The starting design is a 65-residue minibinder that lays two helices against a largely helical face of an SRPBCC family protein from Breznakia.

Target sequence: MAKVSIKQSVSCDIKDVWDVLLAVDKYPTWRSDVEKVEVVSDQVFIEYAKGGIATTFTVCVKDACTRWEFDIDNKMIQGHWVGLLKDKRSHTELEFTEDITPKKWYMKPFVKSFLMKTQKQFMADLVAYIK

Starting design: MSAREEARAFLRELIRYIRELLEIIRRHPDDDDDDDDDEDLLEFIRFFIEFYLRHFRRALRRHAQ

Binder F44, F47, F48 and F51, on helix 2, cover a hydrophobic patch that includes target M76, Y106, F110 and F114. Helix 1 runs alongside, and salt bridges line the edges. All structures and effects on binding described here are computed, not measured.

The first candidate changes E to R at position 13, L to E at 41, F to Y at 48 and R to K at 58. Grafting these onto the starting design greatly loosens its predicted grip. No reliable pose emerges, but R13 plausibly repels target K117, the salt-bridge partner of E13, while E41 puts charge where leucine meets target Y106.

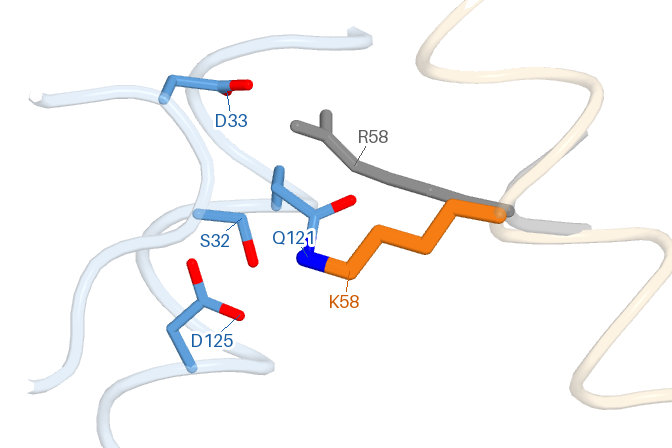
R to K at position 58, overlaid on the earlier pose, with the old side chain gray, the new orange, and target S32, D33, Q121 and D125 blue. Here and below, any dashes link polar atoms that lie close in one sampled model; only those that persist from model to model count as bonds in the text.

The next changes E to A at position 20, L to M at 41, F to L at 44 and F to Y at 51. Calculations indicate that these strongly disfavor complex formation. The binder's placement is uncertain; disturbing two central phenylalanines, which together cover much of the patch, may be responsible.

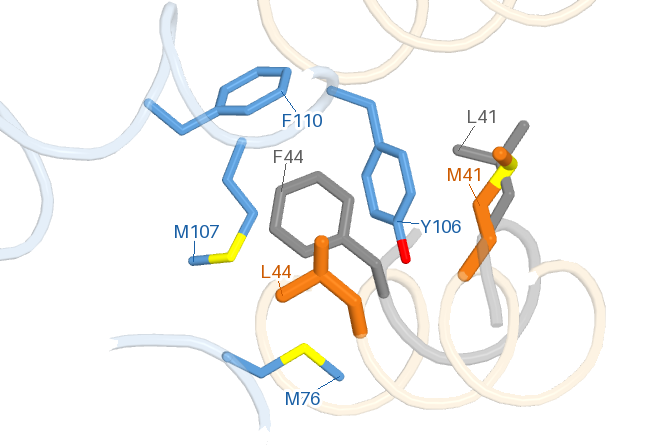
F to L at position 44 and L to M at 41, with target M76, Y106, M107 and F110.

After Y to I at position 17, D to A at 36, F to Y at 48 and R to L at 58, predicted affinity is higher, making this the running best. Binder L58 trades arginine's salt bridge with target D33 for packing against target Q121. Binder Y48 still rests on target F110, which I17 only grazes and I24 now reaches; A36 makes no lasting contact. New packing may outweigh the lost polar bonds, including two to target S113, but no substitution earns the credit alone.

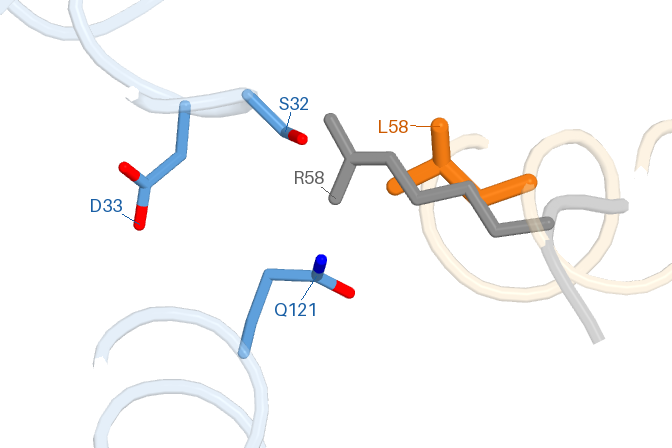
R to L at position 58, with target S32, D33 and Q121.

Compared with the running best, the binder carrying R to E at position 12, H to K at 28 and D to S at 34 shows a gain in predicted affinity, and all three carry forward. In the binder's loop, K28 lies against target W105, which histidine only brushes, perhaps because its long aliphatic stem suits the ring. Binder E12 and S34 make no steady contact, while Y48 gains target F114.

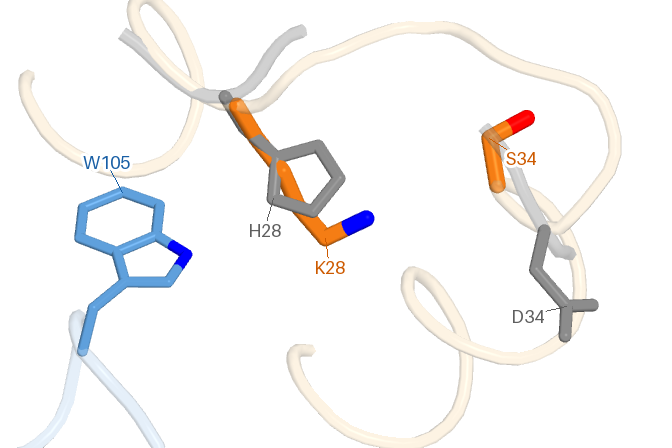
H to K at position 28 and D to S at 34, with target W105.

The candidate with E to L at position 20 and I to V at 24 is predicted to bind worse and is dropped. On helix 1, position 20 loses target P109 and the shorter V24 loses target F110, suggesting thinner coverage of the patch. Binder Y48 also leaves target F114.

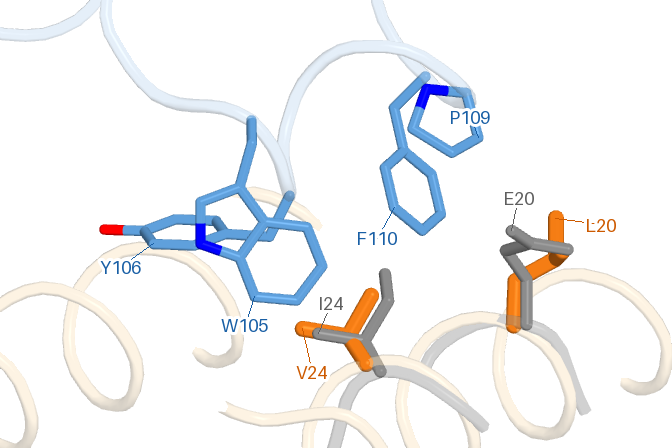
E to L at position 20 and I to V at 24, with target W105, Y106, P109 and F110.

Grafting I to E at position 24 and L to I at 41 onto the running best leaves its modelled grip about unchanged, and neither is kept. Binder E24 exchanges target Y106 and F110 for P109, while binder I41 and I25 pick up target W105. These shifts may roughly cancel.

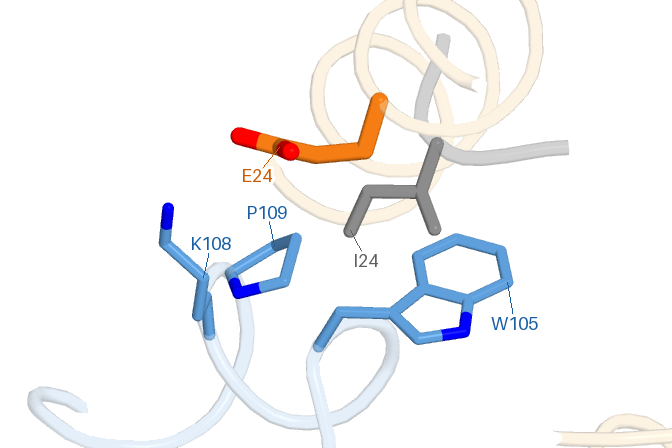
I to E at position 24, the old binder overlaid on the new pose, with target W105, K108 and P109.

Calculations indicate that E to A at position 13, E to Y at 20, F to Y at 51 and L to N at 58 strongly disfavor complex formation. No dependable pose results. Alanine cannot form a salt bridge with target K117, and the hydroxyl of Y51 may fit poorly beside target F114.

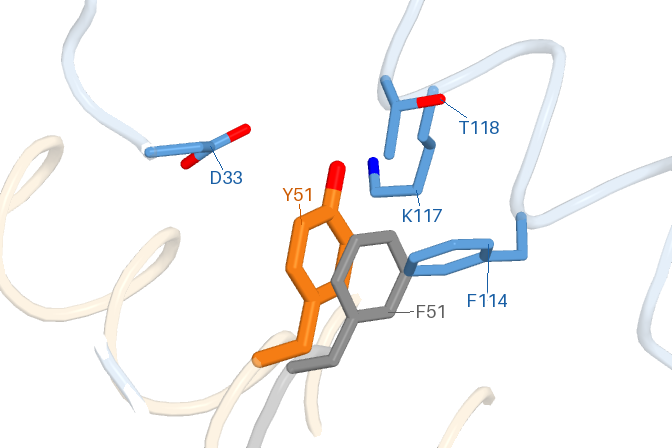
F to Y at position 51, with target D33, F114, K117 and T118.

After A to V at position 7 and F to L at 10, computed affinity is higher, and both join the running best. Neither helix 1 position steadily touches the target, before or after, and binder R62 loses a hydrogen bond to target Q121. The contacts do not explain the gain.

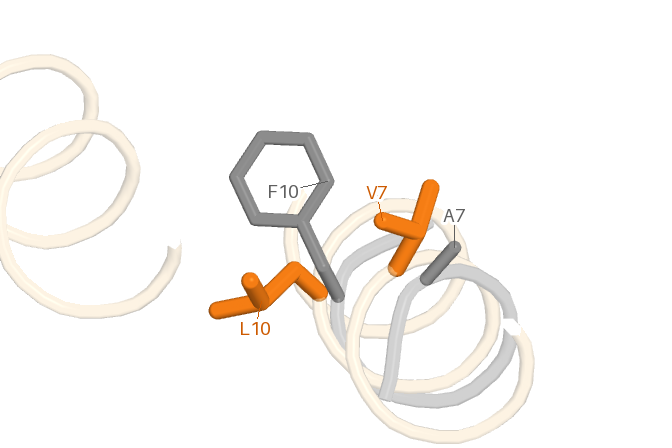
A to V at position 7 and F to L at 10, with no target residue near enough to draw.

Relative to the running best, the binder carrying E to D at position 20, P to F at 29 and D to N at 37 shows a large loss of predicted affinity. Binder D20 keeps glutamate's partners and F29 has none, but positions 37 and 40 both lose their salt bridges to target K104, a plausible cause.

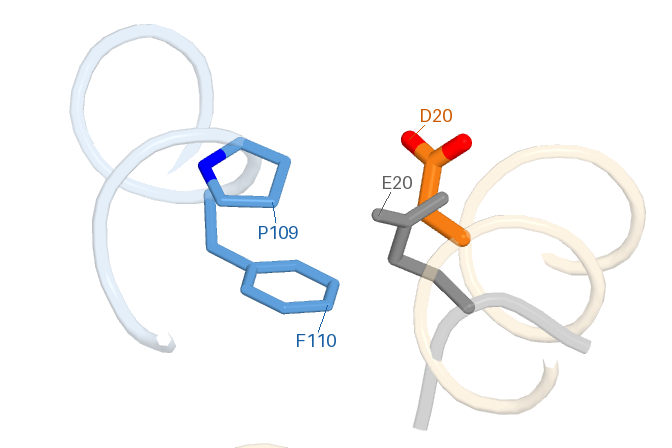
E to D at position 20, with target P109 and F110.

The candidate with E to A at position 20, F to L at 44, Y to W at 52 and L to A at 58 is expected to bind far worse and is discarded. Binder L44 retains phenylalanine's partners and adds target F114. However, A20 loses target F110, A58 loses target Q121 and W52 only skims target K117, so weaker peripheral packing may contribute.

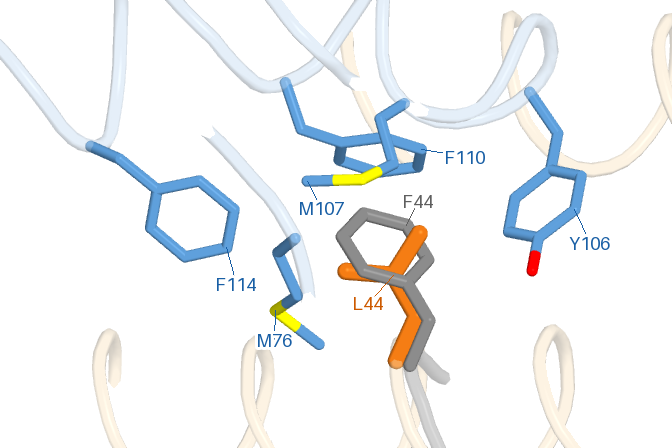
F to L at position 44, with target M76, Y106, M107, F110 and F114.

Grafting S to T at position 2, A to E at 9, P to G at 29 and L to I at 41 onto the running best sharply loosens its predicted grip. Only position 41 touches the target, and it loses a backbone hydrogen bond to target Y106. Binder D40 and Y48 part from target K104 and F114, respectively, and binder R62 nears the like-charged target K120. Since I41 is tolerated in an earlier combination, a loop made floppier by glycine may matter more.

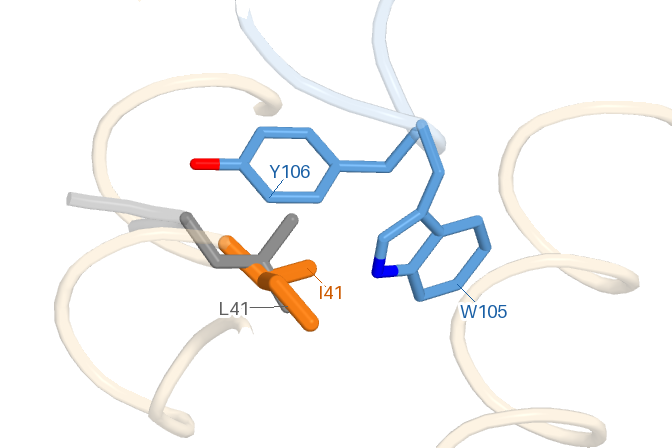
L to I at position 41, with target W105 and Y106.

By calculation, E to K at position 20 and I to L at 24 strongly disfavor complex formation. Binder L24 keeps isoleucine's partners, but K20 loses target P109 and Y48 loses target F114. These modest changes do not fully explain so large a drop.

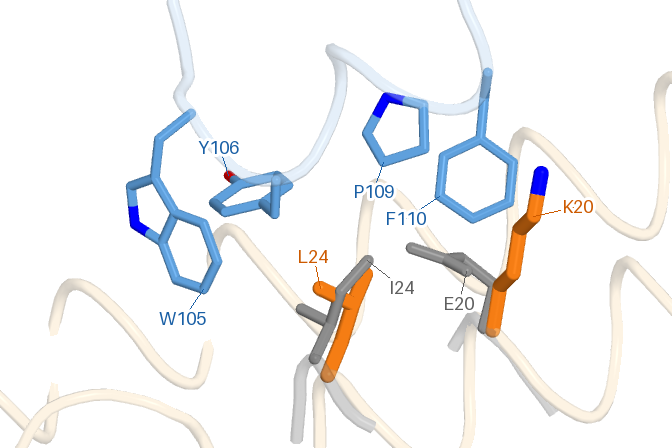
E to K at position 20 and I to L at 24, with target W105, Y106, P109 and F110.

After Y to K at position 48 and Y to P at 52, predicted affinity is far lower. The complex cannot be modelled with confidence. Lysine would bring charge against target F110 and F114, and proline probably distorts helix 2 while removing the ring that meets target K117.

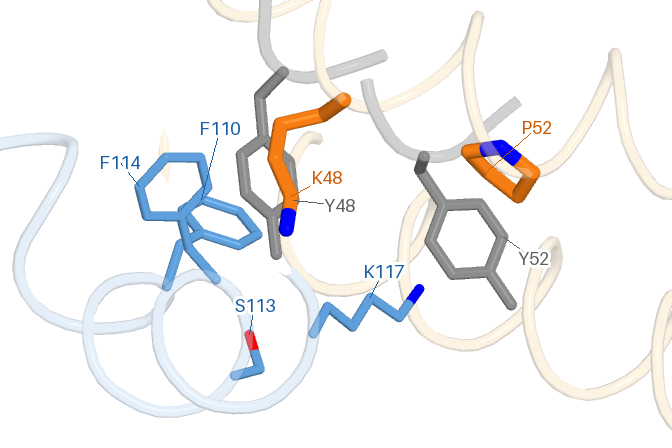
Y to K at position 48 and Y to P at 52, with target F110, S113, F114 and K117.

Against the running best, the binder carrying E to L at position 13, E to D at 43, F to H at 47 and H to I at 55 shows a steep loss of computed affinity. Its pose is unresolved. Leucine cannot replace glutamate's bonds to target S113 and K117, aspartate may fall short of target K75, and histidine is probably too polar for target I53, M76 and F114.

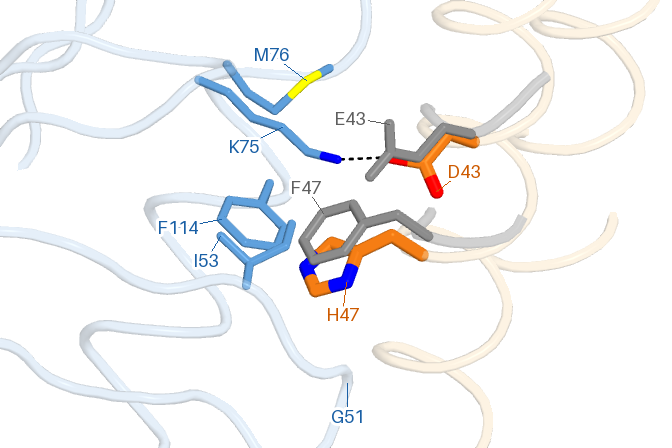
F to H at position 47 and E to D at 43, with target G51, I53, K75, M76 and F114.

The candidate with K to R at position 28, P to A at 29, D to T at 37 and Y to F at 48 is predicted to bind far worse and is set aside. Binder T37 loses target K104, R28 leaves target W105, and F48 swaps target F110 for M107. New contacts, including a salt bridge from binder R54 to target D33, apparently fail to compensate.

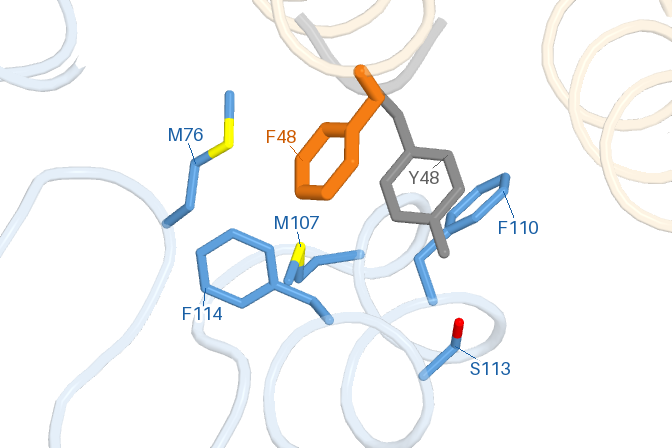
Y to F at position 48, with target M76, M107, F110, S113 and F114.

Grafting E to D at position 13, D to P at 32 and H to Q at 55 onto the running best greatly weakens its modelled grip. Binder D13 and Q55 still engage target K117, but the shorter acid loses the hydrogen bond to target S113. An earlier candidate improves despite losing that bond, so loop strain from binder P32 may also contribute.

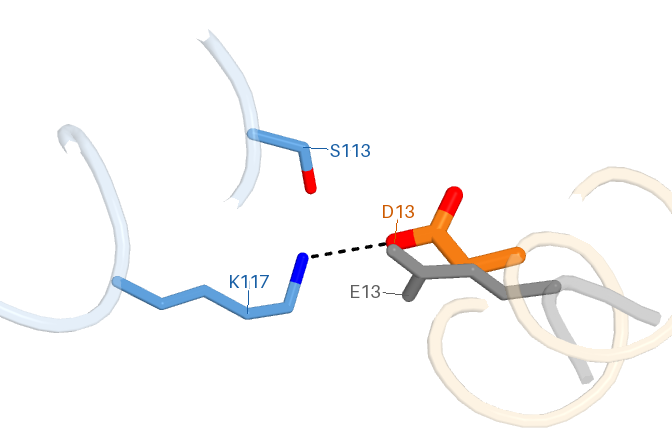
E to D at position 13, with target S113 and K117.

The best design overall, predicted to bind far better than the start, accumulates the substitutions of the third, fourth and eighth candidates: V7, L10, E12, I17, K28, S34, A36, Y48 and L58.

Final design: MSAREEVRALLEELIRIIRELLEIIRRKPDDDDSDADDEDLLEFIRFYIEFYLRHFRLALRRHAQ

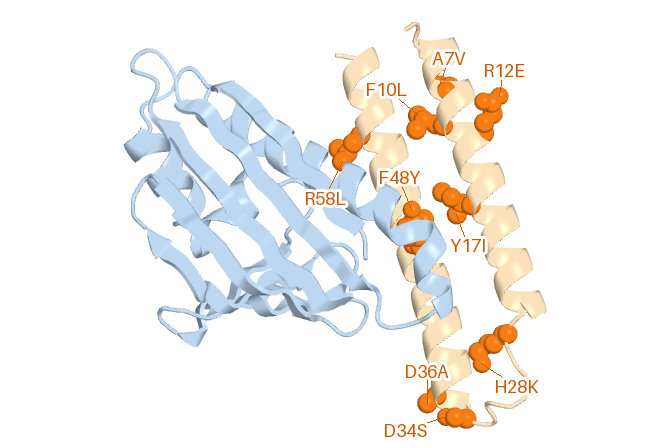
The final complex, with the target pale blue, the binder pale orange and side chains that differ from the start as orange spheres.

The predictions favor a binder with aromatic rings at positions 44, 47, 48 and 51 over the patch around target M76, F110 and F114, flanked by aliphatic side chains at 21, 24 and 41 against target W105, Y106 and F110. At the rim they favor acids facing lysines: binder E13 with target K117, D37 and D40 with target K104, and E43 with target K75. Binder E20 covers target P109 and F110, Y52 and H55 rest on target K117, and L58 meets target Q121. The predictions argue against charged or more polar residues in the aromatic cluster, Y48 excepted, against proline within helix 2, and against replacing binder E13, E20, P29 or D37. Because every candidate combines substitutions, these preferences are inferred from patterns rather than isolated effects.